Engineer: The surface this nanobody covers is a patch of strands and loops on a cyclophilin-like domain-containing protein from Alphaproteobacteria.

The target sequence is: MAQDRILISSEWGNVTAELADNAAVDALVRMLPITIGMRDHLRQEKTGNLPEALPEAPRQRDFSAGTLGLWGSDDFVIYYRSGRVPQPGIVILGTVTGDDSIFDCPGSIAVQLQRVR

The starting binder is: QVQLQESGGGLVQAGGSLRLSCAASGYTVSDNNNGWYRQAPGKEREFVAAIIFDGRTIYADSVKGRFTISRDNAKNTVYLQMNSLKPEDTAVYYCAALVYSGTSSKFYWGQGTQVTVSS

Predicted complex (target, then binder):
């Protein structure tokens, strides 16, 4: 299967991510482009709410730095540190293919998510 | 209903120590992520320390080696032990929590406690 990719754009820079293959990703792609405000949570992650909830997909608890995750049904998360979440876990939406360290800083940022051909 | 109540702030001389407490209710501290932020007059609120669900700790560079975050699960309380205090540590300190619930997560703030470090 060909993997879809997205561009994550912000005032701090841009990164590309390779998307996973699941029903939540399919729904995410259909809503693009979107702009979401993201906040820093405890210097582990940037998080923002999607405009619509995504359908369920398999979840896991562990993640590595660079993971794009979904907590609940609409909490979009960029993890810039490896870690773990409690049950029921996150849906893996994708992985940053460039330098995720642009998000390893304090503060809030607006990001635009858009498809890449 | 989630509530966070800080205590233990006060006036202390440079080089001294202080321990802040954050009593949490409405969620279980050991099942969630907890932390401390601070805000000095005229500055933005900044991260100080966190203790993550899985036990990992994270510190701002400016406090690493001097501050220690911990939790007491039986008392549902988070602590910030602050040693070797400096005048630049003067700020209102806020307890914070990222609480996982059902289909979402929410970030909560305490009301803050003043720490003043005199030279």
């Amino acid at each position: 299967m060909a993997q879809d990719r997205i561009l994550i754009s912000s005032e701090w820079g841009n990164v590309t991510a390779e998307l996973a293959d699941n029903a939540a990703v399919d729904a995410l792609v259909r809503m693009l482009p979107i702009t979401i405000g993201m906040r820093d949570h405890l210097r582990q992650e940037k998080t923002g709410n999607l405009p619509e909830a995504l359908p369920e997909a398999p979840r896991q608890r562990d993640f590595s730095a660079g993971t794009l995750g979904l907590w609940g049904s609409d909490d979009f998360v960029i993890y810039y540190r490896s870690g773990r979440v409690p049950q029921p876990g996150i849906v893996i939406l994708g992985t940053v293919t460039g330098d995720d360290s642009i998000f390893d800083c304090p503060g809030s940022i607006a990001v635009q998510l858009q498809r890449v051909r | 209903q989630v509530q966070l109540q800080e205590s233990g702030g006060g006036l202390v001389q440079a080089g001294g120590s202080l321990r802040l407490s954050c009593a949490a209710s409405g969620y279980t501290v050991s099942d969630n992520n907890n932390g401390w932020y601070r805000q000095a007059p005229g500055k933005e609120r900044e991260f100080v320390a966190a203790i993550i669900f899985d036990g990992r700790t994270i510190y701002a560079d400016s406090v690493k080696g001097r501050f220690t975050i911990s939790r007491d699960n039986a008392k549902n309380t988070v602590y910030l032990q602050m040693n070797s205090l400096k005048p630049e540590d003067t700020a209102v300190y806020y307890c914070a929590a990222l609480v996982y619930s059902g289909t979402s997560s929410k970030f909560y703030w305490g009301q803050g406690t003043q720490v003043t470090v005199s030279s």

Analyst: Every structure and outcome here is computed rather than measured. Numbering is sequential along each chain, with no antibody scheme.

Engineer: Give a verdict on I58N in the binder's CDR2: tighter, looser, or the same binding?

Analyst: Tighter, by prediction, so it becomes the current lead. Isoleucine only rests against target R43. Asparagine keeps that contact and hydrogen-bonds to target R81 and the backbone of L42 and R43, suggesting that an amide suits these polar surroundings.

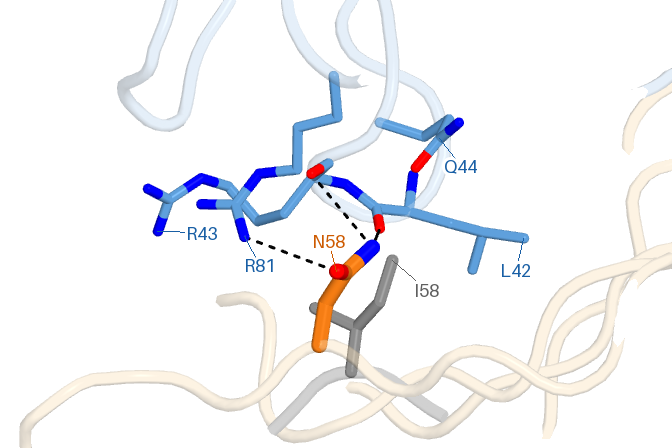
I58N beside target L42, R43, Q44 and R81, with the old side chain gray, the new one orange and target residues blue. Here and below, any dashes link polar atoms that lie close in one sampled model; the text follows the consensus of the predictions, so the two can differ.

Engineer: Does S104L in CDR3 sacrifice binding strength?

Analyst: No, predicted strength is preserved, and the lead stays. Both residues bond to target W71 through their own backbone, so the side chain probably matters little.

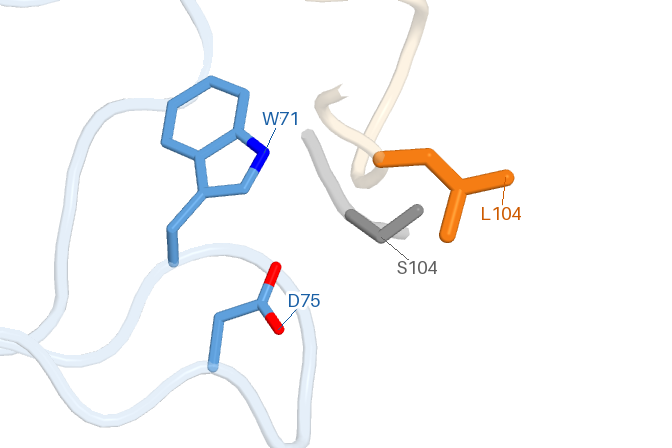
S104L with target W71 and D75.

Engineer: Would the binder bind better or worse after A50Y in CDR2?

Analyst: Far worse, the predictions say. Alanine sits against target L42, whereas the tyrosine design has no reliable bound arrangement. There may be no room for a ring, so alanine stays.

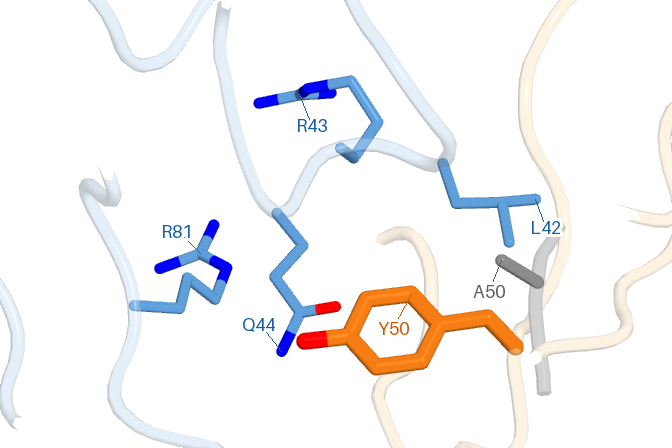
A50Y with target L42, R43, Q44 and R81.

Engineer: Hypothetically, would S105N in CDR3 make binding worse or better?

Analyst: Neither, as modelled, and it is set aside. A backbone hydrogen bond to target D75 gives way to contact with target W71, while binder D54 meets target R84. The changes may offset each other.

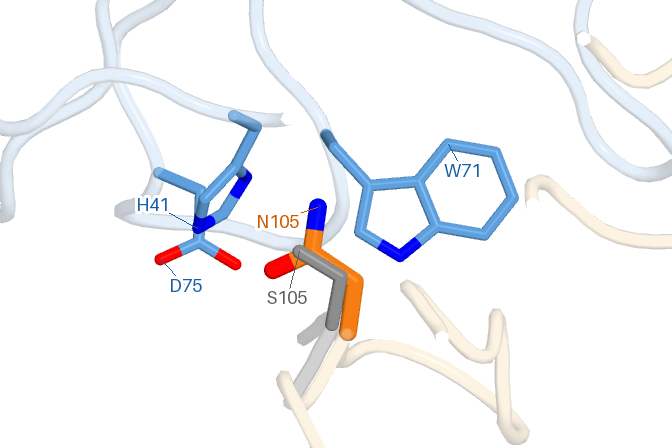
S105N with target H41, W71 and D75.

Engineer: True or false: with N33S in CDR1, the design binds less tightly than the current lead.

Analyst: False; it is predicted to bind more tightly, making I58N+N33S the lead. Either residue only grazes target L42. Elsewhere, binder I52 now meets that leucine, and binder D54 lies against target R84 and bonds to its backbone. The smaller side chain may let CDR2 settle closer.

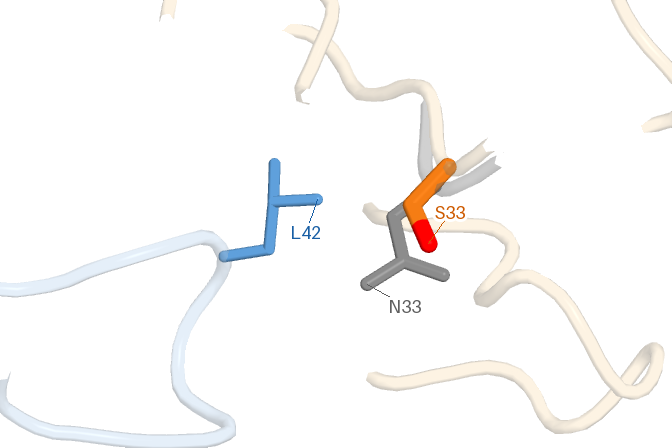
N33S with target L42.

Engineer: What is the verdict on T103V in CDR3: tighter, looser, or the same?

Analyst: The same, by prediction, so threonine stays. It skims target G72 and S73, and valine skims those and W71. The hydroxyl seems to contribute little.

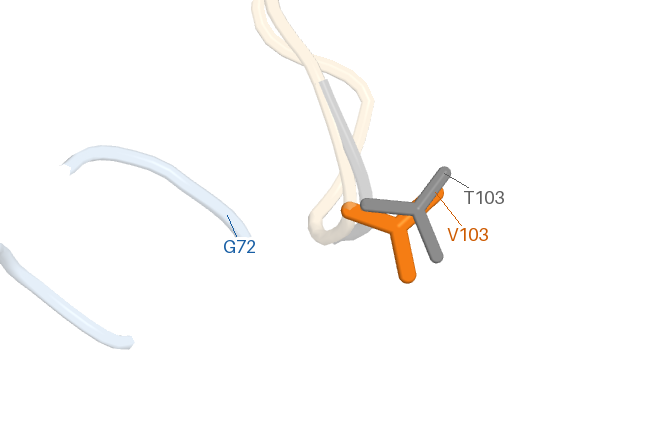
T103V with target G72.

Engineer: Does Y100L in CDR3 sacrifice strength?

Analyst: No, computed strength holds, and the lead is unchanged. Leucine covers target W71, V85 and P86 as tyrosine does, suggesting that this hydrophobic patch needs no aromatic partner.

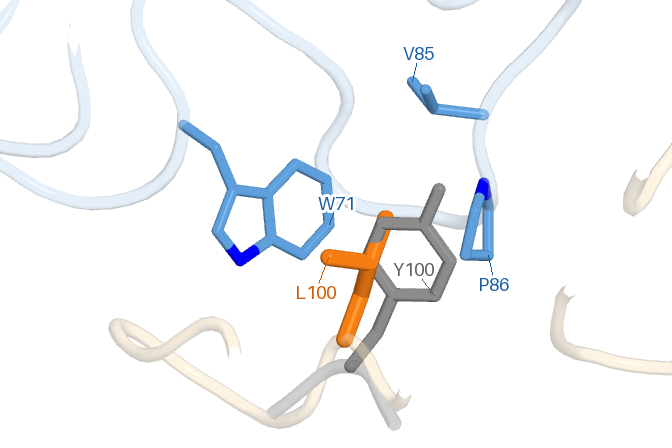
Y100L with target W71, V85 and P86.

Engineer: Would binding be better or worse after F107S in CDR3?

Analyst: Worse, as predicted, so it is dropped. Phenylalanine lies against target H41 and L42; serine bonds to the histidine but leaves the leucine. Binder I52 also loses that leucine, and binder N58 loses its bonds to target Q44 and the L42 backbone. The new bond apparently cannot replace nonpolar bulk.

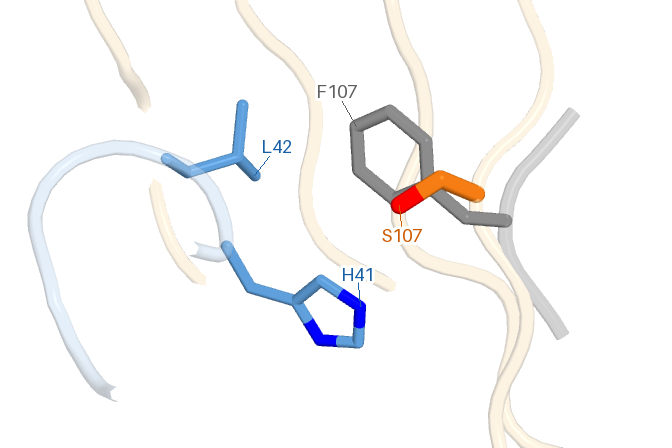
F107S with target H41 and L42.

Engineer: Hypothetically, would N34V in CDR1 make this binder worse or better?

Analyst: Worse in the predictions, so asparagine stays. Both residues merely brush target L42. Binder Y100 loses target V85, while binder T103 gains a backbone bond with target G72. These contacts don't clearly explain the decline.

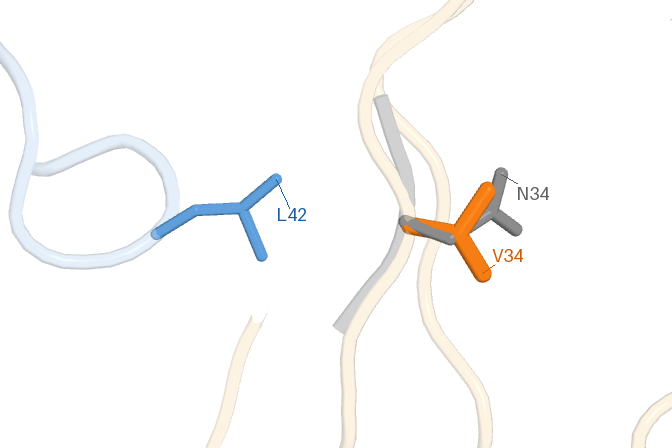
N34V with target L42.

Engineer: True or false: D31N in CDR1 binds less tightly than the current lead.

Analyst: False; predicted binding is roughly equal, and the lead stands. Both residues scarcely reach target P86, so the charge seems unimportant at this edge.

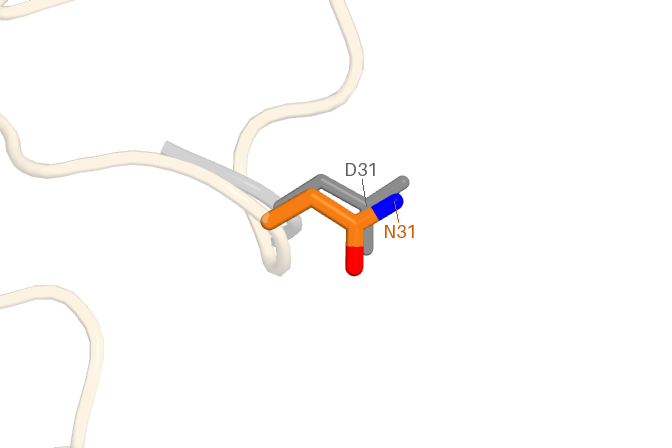
D31N, with no target residue close enough to draw.

Engineer: Your verdict on S33G in CDR1: tighter, looser, or the same?

Analyst: The same, as computed, so serine remains. Glycine also just grazes target L42. Binder L98 gains contact with that leucine as binder Y37 loses it, and binder N58 loses its bond to target Q44. Since glycine matches serine, and serine beats asparagine, smallness may be what counts.

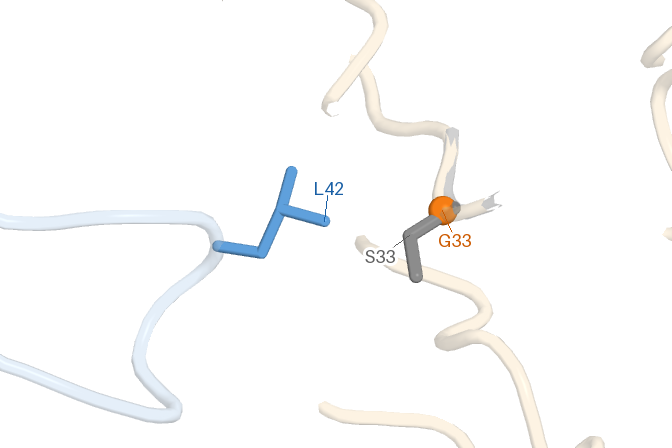
S33G with target L42.

Engineer: Does F107N in CDR3 sacrifice binding strength?

Analyst: Yes, predicted strength falls, so it is discarded. Asparagine touches target H41 and bonds to the D40 backbone, but gives up L42. Although binder L98 picks up that leucine, binder I52 loses it, and binder D54 and N58 lose bonds to the target backbone. Again, a polar replacement seems a poor fit.

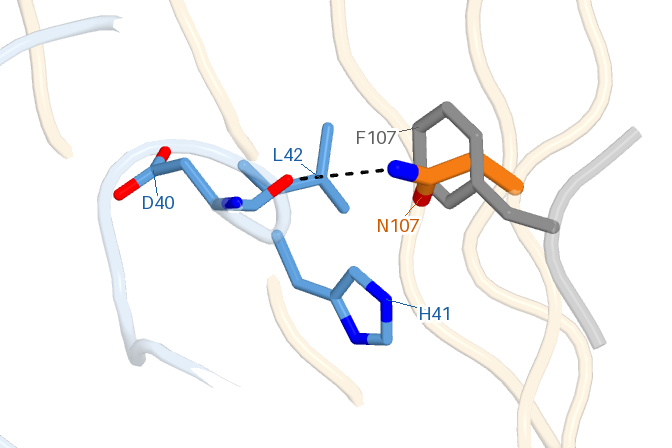
F107N with target D40, H41 and L42.

Engineer: Would it bind better or worse after F107L?

Analyst: Neither; binding is expected to be similar, and phenylalanine stays. Leucine keeps both target H41 and L42. The changes elsewhere match those with asparagine, which points to this side chain's own hydrophobic contact as the difference.

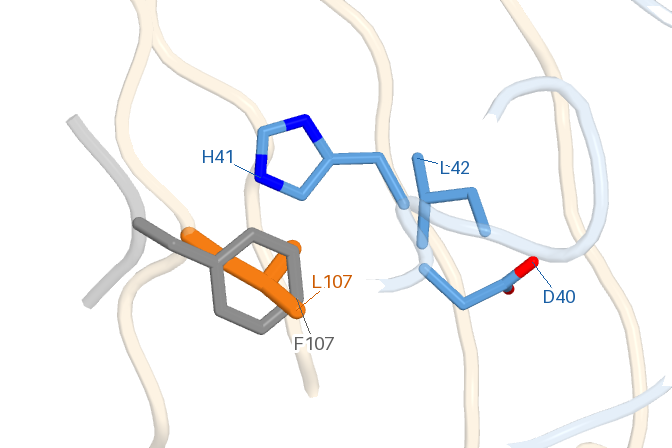
F107L with target D40, H41 and L42.

Engineer: Hypothetically, would I52T in CDR2 make binding worse or better?

Analyst: Neither, by prediction, so the lead holds. Isoleucine contacts target L42 and Q44, while threonine hardly reaches Q44, and binder D54 and N58 lose hydrogen bonds. The contacts don't explain why this is tolerated.

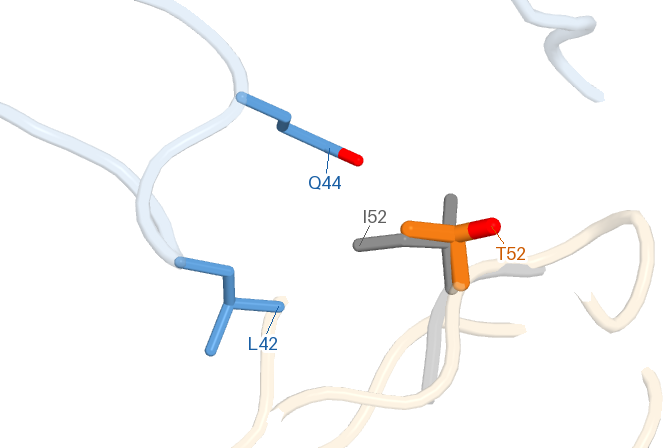
I52T with target L42 and Q44.

Engineer: True or false: the I52Y design binds less tightly than the current lead.

Analyst: False; modelled binding is tighter, and the substitution joins the lead. Tyrosine keeps the contacts with target L42 and Q44 and adds hydrogen bonds to the L42 and R43 backbone. Binder N58 gives up its bonds to target L42, Q44 and R81, but a ring tipped with a hydroxyl apparently more than compensates.

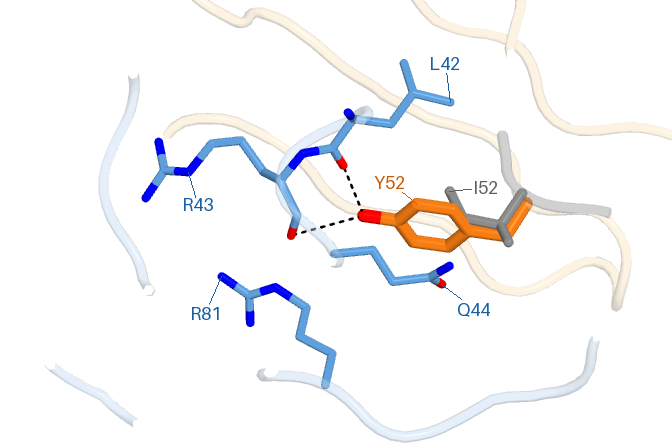
I52Y with target L42, R43, Q44 and R81.

Engineer: Give a verdict on Y52K: tighter, looser, or the same?

Analyst: Far looser, by prediction, so tyrosine stays. Lysine touches and bonds to target Q44 but loses L42 and the backbone bonds. Since threonine also lacks those contacts yet matches isoleucine, lysine probably carries an extra cost, perhaps its positive charge near target R43 and R81.

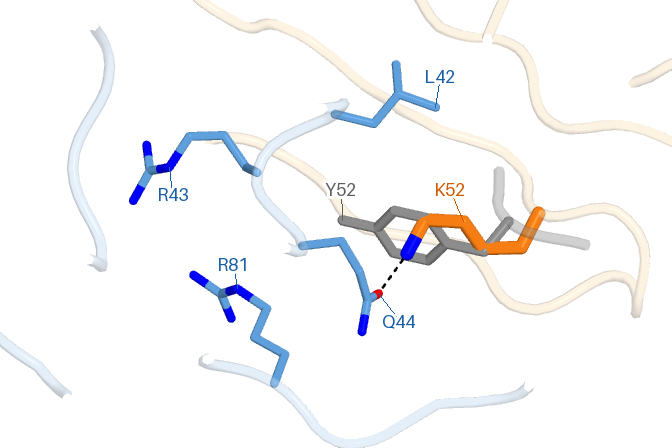
Y52K with target L42, R43, Q44 and R81.

Engineer: Which design is best overall?

Analyst: N33S+I52Y+I58N, with a confidently modelled interface and far better predicted binding than the start.

Its sequence is: QVQLQESGGGLVQAGGSLRLSCAASGYTVSDNSNGWYRQAPGKEREFVAAIYFDGRTNYADSVKGRFTISRDNAKNTVYLQMNSLKPEDTAVYYCAALVYSGTSSKFYWGQGTQVTVSS

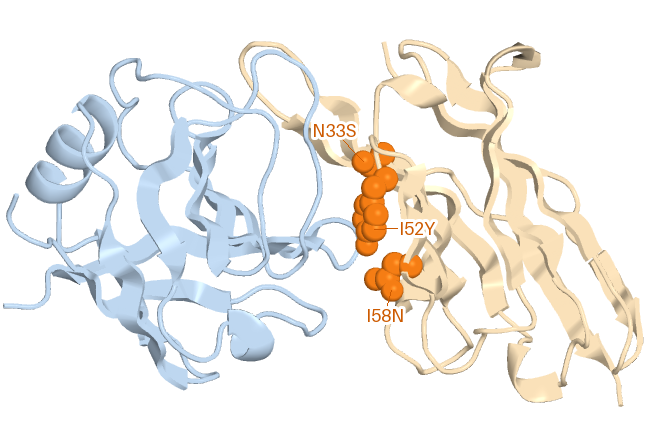
The whole final complex, with the target pale blue, the binder pale orange and the N33S+I52Y+I58N side chains as orange spheres.

Engineer: What does this target want from a binder?

Analyst: The predictions favor surrounding target L42 with nonpolar surface, from binder Y37, F47, A50, Y52 and F107, while hydrogen-bonding to the backbone there. On the binder, they favor tyrosine at 52, a sizeable hydrophobe such as phenylalanine or leucine at 107, and small residues at 50 and 33. Asparagine beats isoleucine at 58, though that comparison precedes Y52.

Around this core, binder F53 and D54 engage target R84, binder R56 bonds to target Q44, and tyrosine or leucine at 100 covers target W71, V85 and P86. Binder positions 31 and 103 to 105 tolerate the substitutions tried. The predictions argue against a bulky ring at 50, lysine at 52, small polar residues at 107 and valine at 34.